The starting design was an antibody Fv directed at a tail assembly chaperone, and the modelling could not settle on how it sat against that protein. All structures and binding effects described here are computed predictions, and experiments might show something different.

Target sequence: MSTQIEVTMRDGTTHTVEVINPDRVRWDRTAHRHKWPKFSEVPFWGMTFWAYAAMTRLGLYSDTWEQFSDVDCIDVYGEADDEATELDPTRPTAPLEP

Starting design: VH: QVQLVQSGAEVKKPGSSVKVSCKASGGSSDLDFISWVRQAPGQGLEWMGWISIKEKVTNYAQKFQGRVIITADESSNTAYMELNSLKSEDTAVYYCAKLPQELNEDGIYIVLWAFDIWGQGTMVTVSS VL: DIVLTQTPLSLPVSLGDQASISCRSSQSLLYSYGNNRLHWYLQKPGQSPKLLIYKVSNRDSGVPDRFSGSGSGTDFTLKISRVEAEDLGVYFCSQALSPNSITFGAGTKLELK

The predicted pose of the binder on its target:
């Protein structure tokens, strides 16, 4: 299943990037360090961070997370609506564990 | 200490191509981004493009789009720059250079876009 | 494209002089929260360029403290407090506001009077 996302930047440019497992792990480590909520509780925050991690890994972005999330990135969109829905971690399946 | 060692000087005719190699040696465990920069005799520096060796992603300066091909072989820690359809104005020293990364406060490595280590240069002379 | 204009293009000095080299950008180089991707290089005769200062004011490892950089936005300066013989050569500024477009100034030749 593709995990490609389309990132729209403030200057109007767009990037289609593939989110790979290192990007997902970067979210986990950073969220743990900063005591951020779980991905399932903040899905737009999580998806925007995946975009940030992927874009920096690919050399497409080199500023801070705050600059990316607050200013430079204006939209993060899955390439297909059905795939974006399937990737939504907030769908209820089981209670969150401690 | 990382060192970048380039292939030797070349003399080429107009219309031909040149391929310059750049091999990283010593302390190179974090080598990922390599850039190519040229300098015509008595002139300044001109950026040509970079490659991420690990991701195989390239970016070219607009001036060189369609004429330059930058490649890499991760197993040998070697980057290559090929310039096609050579003209006399392509006579220059061609440098490879390393683009260092720093870890930011969010645990992400960010490229500094500064060239901290340079190869010795490869003179390419294009003469008719 | 972002144009970097260096002044002067030639700077004759005596050893021990203070030297000042200017780099002016055609547009602001502020990247984030005060960061400017403006770097300085020295190319000695017959050698490859060497990084001196990155992100305006940070000296690279091994660079003597007589070198200092300053500036923000569009106007940047490299200063040498006391020129030594090993400092002679051509100084270049560079910018990387976008990873798709890296440009250099034309250079300033620091040479003996």
């Amino acid at each position: 299943m593709s995990t490609q996302i389309e990132v729209t930047m403030r200057d109007g440019t767009t990037h289609t990037v593939e989110v790979i497992n290192p990007d997902r792990v970067r979210w986990d480590r950073t969220a743990h360090r900063h005591k951020w909520p779980k991905f399932s509780e903040v899905p737009f925050w999580g998806m925007t961070f995946w975009a940030y991690a992927a874009m920096t890994r690919l050399g497409l972005y080199s500023d801070t997370w705050e600059q990316f999330s607050d200013v430079d990135c204006i939209d993060v969109y899955g390439e297909a609506d059905d795939e974006a829905t399937e990737l939504d971690p907030t769908r209820p399946t089981a209670p969150l564990e401690p | 200490q990382v060192q970048l060692v380039q292939s030797g000087a070349e003399v080429k005719k107009p219309g031909s191509s040149v391929k310059v190699s750049c091999k990283a040696s010593g302390g190179s465990s974090d080598l990922d981004f390599i850039s190519w920069v040229r300098q015509a005799p008595g002139q300044g520096l001109e950026w040509m493009g970079w490659i991420s060796i690990k991701e195989k992603v390239t970016n070219y300066a607009q001036k060189f789009q369609g004429r330059v091909i930058i490649t890499a072989d991760e197993s040998s820690n070697t980057a290559y720059m090929e310039l096609n359809s050579l003209k006399s104005e392509d006579t220059a020293v061609y440098y490879c250079a390393k683009l260092p990364q720093e870890l930011n406060e969010d645990g992400i490595y960010i490229v500094l876009w500064a060239f901290d280590i340079w190869g010795q240069g490869t003179m390419v002379t294009v003469s008719s | 494209d972002i144009v970097l204009t260096q002044t002067p293009l030639s700077l004759p000095v005596s050893l021990g002089d203070q030297a000042s080299i200017s780099c002016r950008s055609s547009q602001s180089l502020l990247y984030s929260y005060g960061n400017n991707r403006l770097h300085w290089y020295l190319q000695k005769p017959g050698q490859s360029p060497k990084l001196l200062i990155y992100k305006v004011s940070n000296r690279d490892s091994g660079v003597p403290d007589r070198f200092s950089g300053s500036g923000s936005g569009t106007d940047f300066t490299l200063k040498i407090s006391r020129v030594e013989a090993e400092d002679l050569g051509v100084y270049f500024c560079s910018q990387a506001l976008s990873p798709n477009s890296i440009t250099f100034g034309a250079g300033t030749k620091l040479e003996l009077k």

Residues were numbered sequentially along each chain, without an antibody numbering scheme. Each mutant was built on the running best and compared with it, beginning with the starting design.

Heavy-chain Phe33Ile, in CDR-H1, reduced predicted binding. It exchanged an aromatic ring for a smaller, branched side chain, but neither version could be placed reliably on the target, so no contact explained the loss.

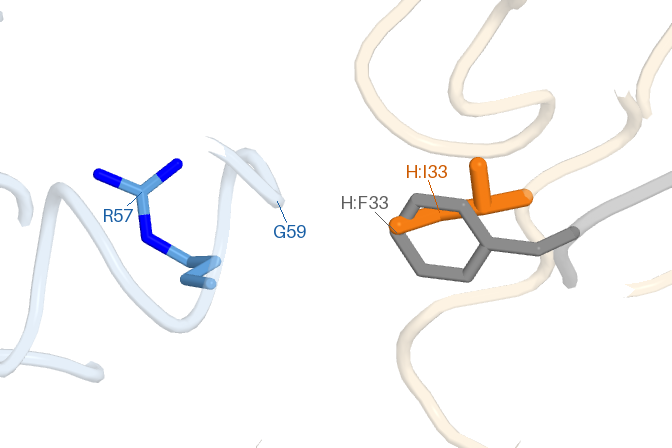
Heavy-chain Phe33Ile near target Arg57 and Gly59, with the old side chain in gray, the new one in orange and target residues in blue. Dashes in these pictures mark polar contacts in a single prediction; only those that persist from model to model count as bonds in the text.

With heavy-chain Asn104Asp, in CDR-H3, computed binding went down. The mutation kept the side chain's shape while replacing a neutral amide with a negative charge. The binding mode stayed uncertain, leaving the cause open.

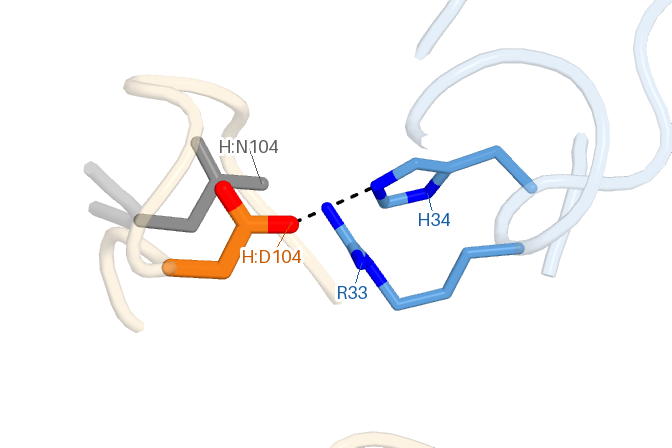
Heavy-chain Asn104Asp near target Arg33 and His34, with the old binder laid onto the new pose.

The mutant combining heavy-chain Trp50Tyr + Glu55Arg with light-chain Ser32Leu + Arg37Gly was inferior by the score. These changes to CDR-H2 and CDR-L1 gave no dependable interface, and their separate effects could not be told apart.

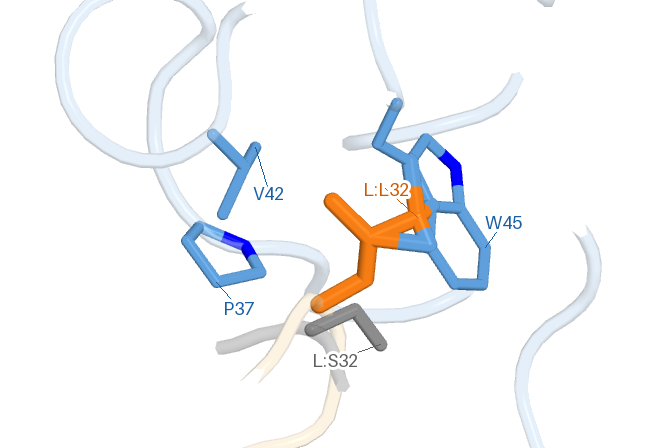
Light-chain Ser32Leu near target Pro37, Val42 and Trp45, with the old binder superimposed on the new pose.

Light-chain Ser32Leu alone was also expected to give a weaker binder. Replacing this small polar CDR-L1 residue with a larger hydrophobic one left the Fv without a defined position on the target.

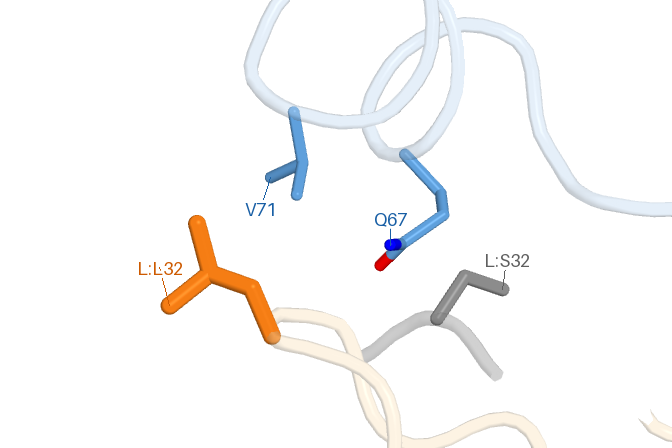
Light-chain Ser32Leu near target Gln67 and Val71, with the old binder overlaid on the new pose.

Heavy-chain Glu55Gln was predicted to destabilize the complex. It removed a negative charge from CDR-H2 with little change in size, but there were no trustworthy contacts to compare.

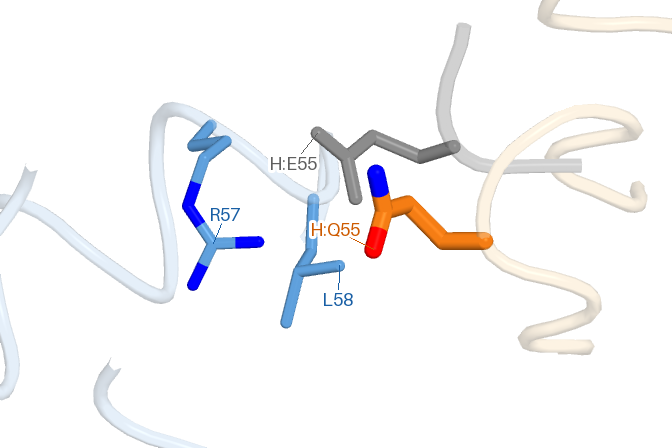
Heavy-chain Glu55Gln beside target Arg57 and Leu58.

For heavy-chain Ile108Asp, predicted binding was reduced. A hydrophobic CDR-H3 side chain became a short acidic one, and the placement of the Fv remained unresolved. Like the preceding mutants, it was set aside.

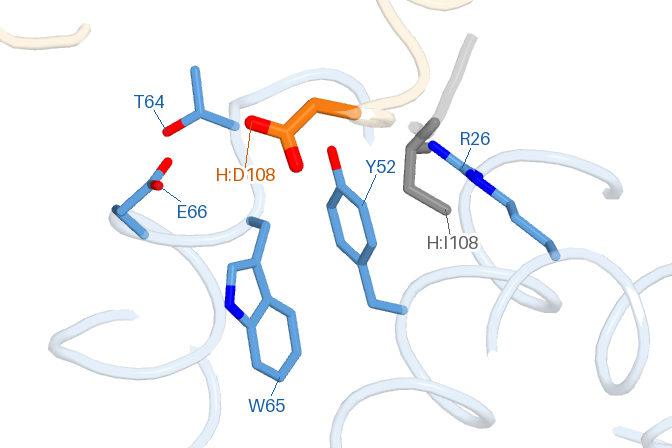
Heavy-chain Ile108Asp near target Arg26, Tyr52, Trp65 and Glu66, with the old binder laid onto the new pose.

Heavy-chain Asp106Phe greatly improved predicted binding and became the running best. Whereas the Fv with the aspartate had no settled orientation, this mutant took up a well-defined one. The new CDR-H3 ring lay against target Thr30, His34, Trp36, Phe49 and Trp65, and the residue's backbone hydrogen-bonded to target Arg26. This largely aromatic patch probably offered a place to bury a phenyl ring, whereas a carboxylate would have shed its water with little in return. The phenylalanine thus appeared to anchor the loop.

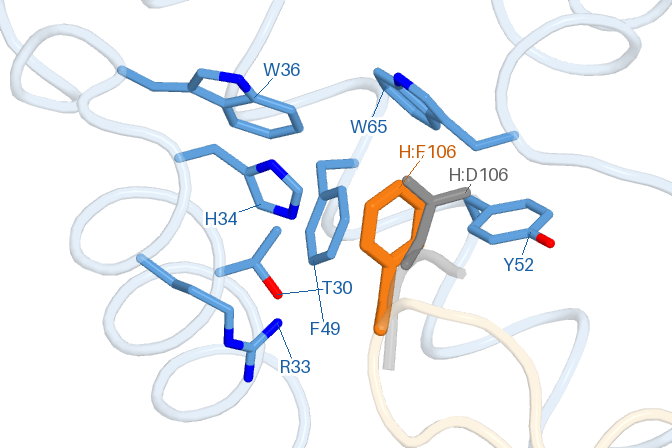
Heavy-chain Asp106Phe among target Thr30, His34, Trp36, Phe49, Tyr52 and Trp65.

Computed binding fell sharply with heavy-chain Trp113Arg. In the running best, this CDR-H3 tryptophan rested on target Gly59 and hydrogen-bonded to target Ser62, both in a loop. The arginine instead bonded to the Gly59 backbone, and the backbone of heavy-chain Val111 gained a hydrogen bond to target Ser62. These polar contacts apparently could not replace the flat indole. Having no side chain, glycine exposes a stretch of backbone that a ring can cover closely.

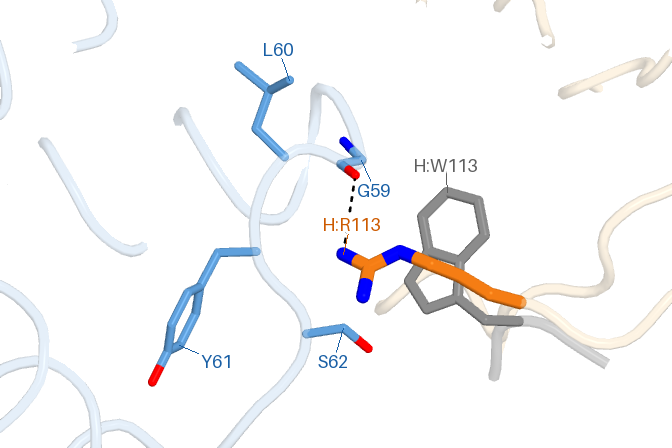
Heavy-chain Trp113Arg beside target Gly59, Leu60, Tyr61 and Ser62.

The heavy-chain Asn104Tyr mutant was expected to be a far weaker binder. The asparagine had hydrogen-bonded to Tyr52 on a target helix, and with tyrosine in its place the Fv could no longer be positioned reliably. Since the similarly sized aspartate had also fared worse, although in the starting design, the position seemed to favor a side chain that was both compact and neutral.

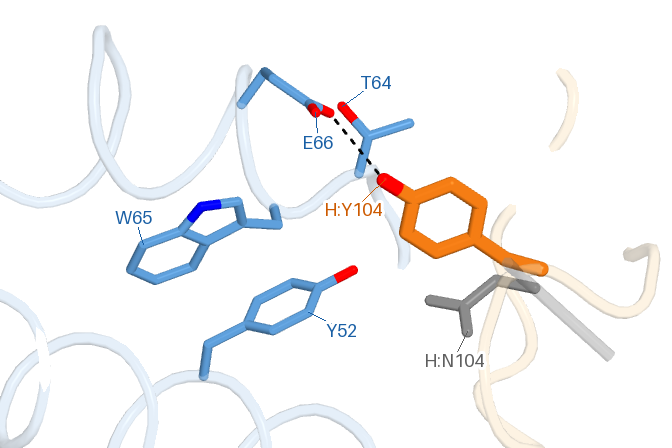
Heavy-chain Asn104Tyr near target Tyr52, Thr64, Trp65 and Glu66.

Heavy-chain Phe33Tyr was inferior to the running best by the score. The phenylalanine had contacted target Leu58 and Gly59. Tyrosine stayed on Gly59 and added hydrogen bonds to the backbone of target Arg57 and Gly59, but lost the Leu58 contact. The new bonds may not have repaid the lost packing and the cost of taking a hydroxyl out of water. Together with the earlier isoleucine result, this suggested a preference for a plain aromatic ring.

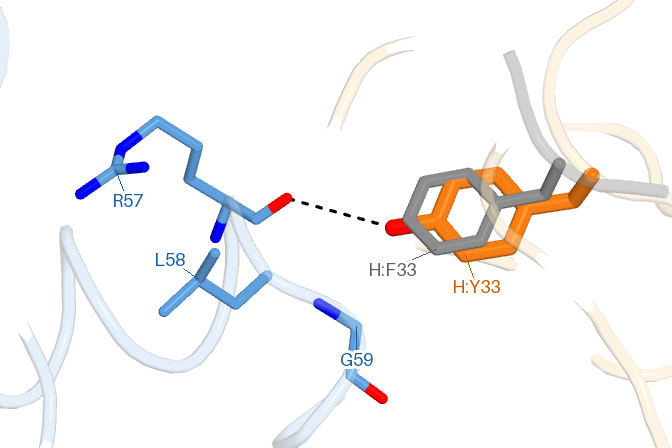
Heavy-chain Phe33Tyr beside target Arg57, Leu58 and Gly59.

Heavy-chain Leu103Glu + Ile110Val, together with light-chain Tyr31Leu + Tyr33Asn, was predicted to stabilize the complex, and all four mutations were carried forward. In CDR-H3, position 103 had no persistent target contact before or after, while Val110 kept the isoleucine's contact with target Ser62 and added target Thr56. In CDR-L1, Leu31 lay against target Asp63 as the tyrosine had, and Asn33 settled onto target Thr64, where its predecessor had only grazed Thr64 and Glu66. Elsewhere, heavy-chain Val57 gained contact with target Leu58, and heavy-chain Phe106 lost target Trp36. Smaller side chains may have let the loops fit more closely, but no single mutation could be credited.

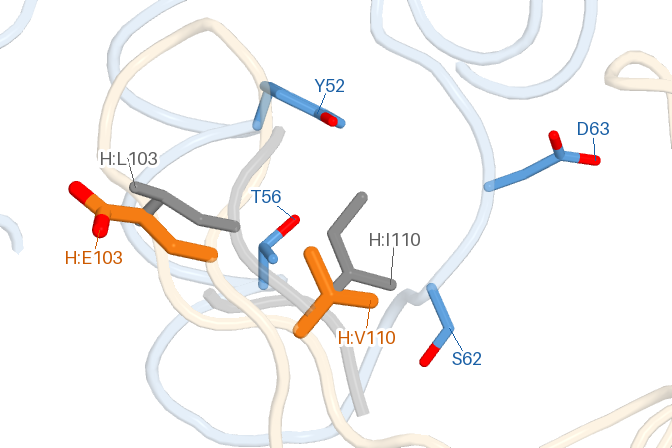
Heavy-chain Ile110Val and Leu103Glu with target Tyr52, Thr56, Ser62 and Asp63.

Heavy-chain Trp50His + Glu55Tyr + Ile108Asp, combined with light-chain Arg37Thr, greatly reduced predicted binding. All four original residues had engaged the target. Heavy-chain Trp50 covered target Gly59, and heavy-chain Glu55 formed a salt bridge with target Arg57 while touching Leu58. Heavy-chain Ile108 nestled among target Arg26, Tyr52, Ala53 and Thr56, and light-chain Arg37 lay against target Ser62 and hydrogen-bonded to its backbone. The mutant had no clear binding mode. Placing a charge in the isoleucine's largely nonpolar seat was a plausible cause, consistent with the earlier Ile108Asp result, but this combination did not isolate it.

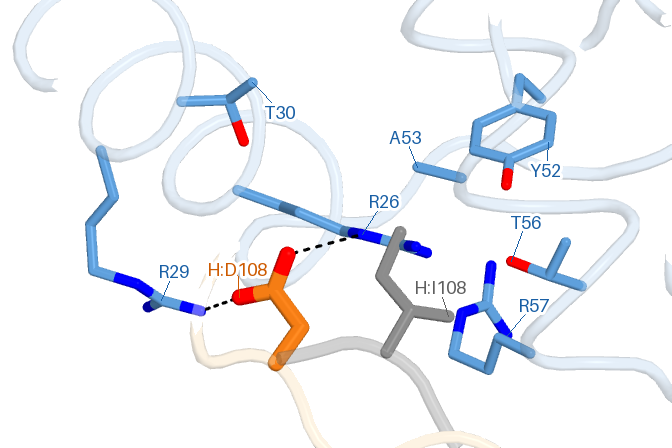
Heavy-chain Ile108Asp near target Arg26, Tyr52, Ala53, Thr56 and Arg57.

Light-chain Ser32Met left predicted binding essentially unchanged and was not retained. The serine had hydrogen-bonded to target Asp63 and Thr64 and touched target Gln67. Methionine kept only the Gln67 contact, and neighboring light-chain Leu31 lost its contact with target Asp63. The contacts did not explain why these losses cost so little.

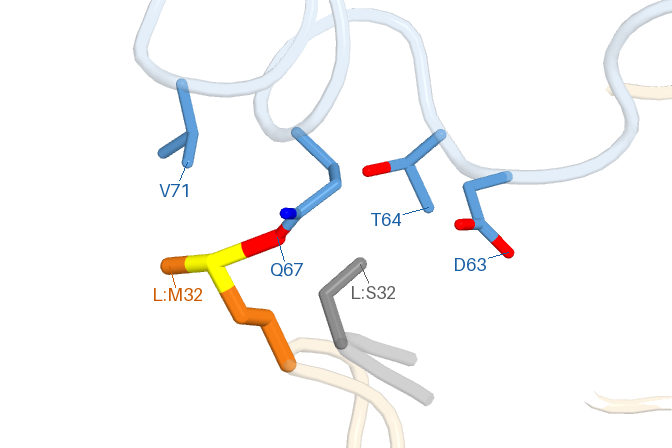
Light-chain Ser32Met with target Asp63, Thr64, Gln67 and Val71.

With heavy-chain Glu55Tyr on its own, computed binding went up, and the mutant became the running best. The salt bridge to target Arg57 gave way to packing against that arginine, contact with target Leu58 persisted, and heavy-chain Val57 additionally reached target Leu60. An aromatic ring can lie along both arginine and leucine side chains, which may have been worth more than an ion pair competing with water. Simply removing the charge was an unlikely explanation, given the earlier loss with glutamine in the starting design. The result also suggested that the steep fall in the combined mutant containing this tyrosine had depended on the accompanying mutations.

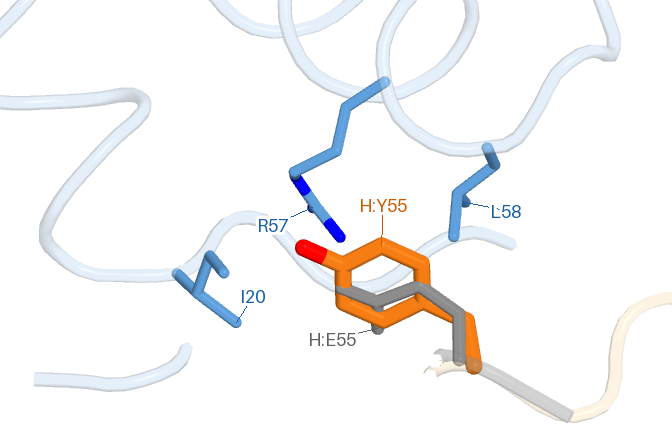
Heavy-chain Glu55Tyr near target Ile20, Arg57 and Leu58.

Heavy-chain Tyr109Pro was superior by the score and was kept. The tyrosine had only brushed target Thr56 and Arg57, and the proline made similarly faint contact with those residues and target Arg26. Elsewhere, light-chain Ser32 gained a backbone hydrogen bond to target Asp63, while heavy-chain Val110 lost contact with target Ser62. Direct contacts at the mutated position did little to explain the gain. Proline restricts the backbone and may have helped hold CDR-H3 in a shape that presented heavy-chain Phe106 and Ile108 to the target.

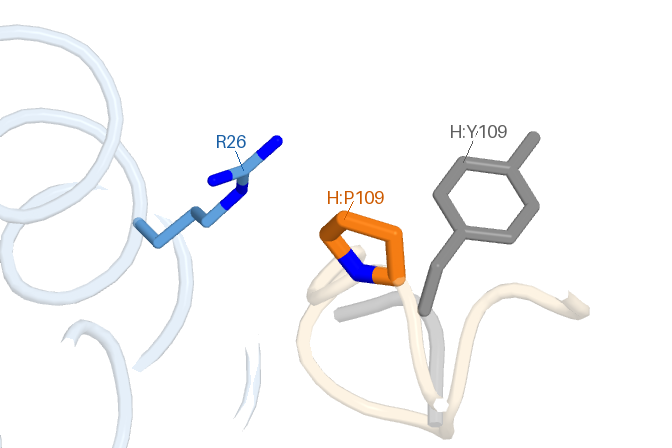
Heavy-chain Tyr109Pro near target Arg26.

The best design overall carried heavy-chain Glu55Tyr + Leu103Glu + Asp106Phe + Tyr109Pro + Ile110Val and light-chain Tyr31Leu + Tyr33Asn. It had a confidently modelled interface and was expected to be a far stronger binder than the starting design.

Final design: VH: QVQLVQSGAEVKKPGSSVKVSCKASGGSSDLDFISWVRQAPGQGLEWMGWISIKYKVTNYAQKFQGRVIITADESSNTAYMELNSLKSEDTAVYYCAKLPQEENEFGIPVVLWAFDIWGQGTMVTVSS VL: DIVLTQTPLSLPVSLGDQASISCRSSQSLLLSNGNNRLHWYLQKPGQSPKLLIYKVSNRDSGVPDRFSGSGSGTDFTLKISRVEAEDLGVYFCSQALSPNSITFGAGTKLELK

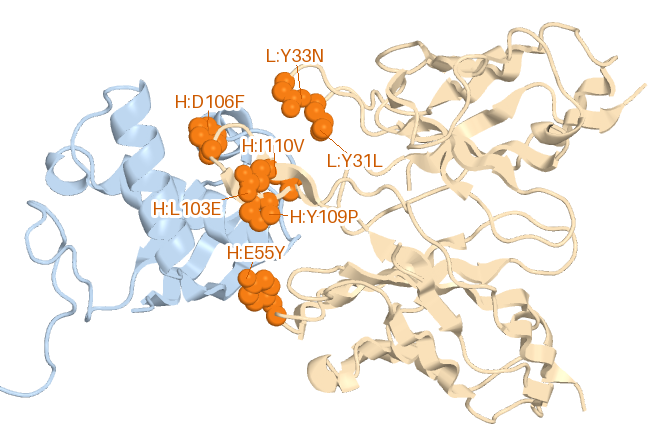
The whole final complex, with the target in pale blue, the binder in pale orange and side chains that differ from the start as orange spheres.

Above all, the predictions favored a hydrophobic CDR-H3 anchor on the target's helices. In the final model, heavy-chain Phe106 sat against target Thr30, Phe49, Tyr52 and Trp65, with heavy-chain Ile108 against target Arg26, Tyr52, Ala53 and Thr56. Around this core, the compact amide of heavy-chain Asn104 bonded to target Tyr52, and the backbones of heavy-chain Glu105 and Gly107 bonded to target Arg33 and Arg26, respectively. Proline was preferred to tyrosine at heavy-chain position 109. Heavy-chain Glu105 also lay near the like-charged target Glu66, a possible liability that was not tested.

The adjoining target stretch from Arg57 to Leu60 favored aromatic and nonpolar cover, supplied by heavy-chain Phe33, Trp50, Tyr55, Val57 and Trp113. Light-chain Leu31, Ser32, Asn33 and Arg37 met target Ser62 to Thr64 with a mix of packing and hydrogen bonds, and light-chain position 32 tolerated methionine. The predictions argued against aspartate at heavy-chain positions 104, 106 and 108, a bulky ring at 104, and giving up aromatic packing at heavy-chain positions 33 or 113 for new hydrogen bonds.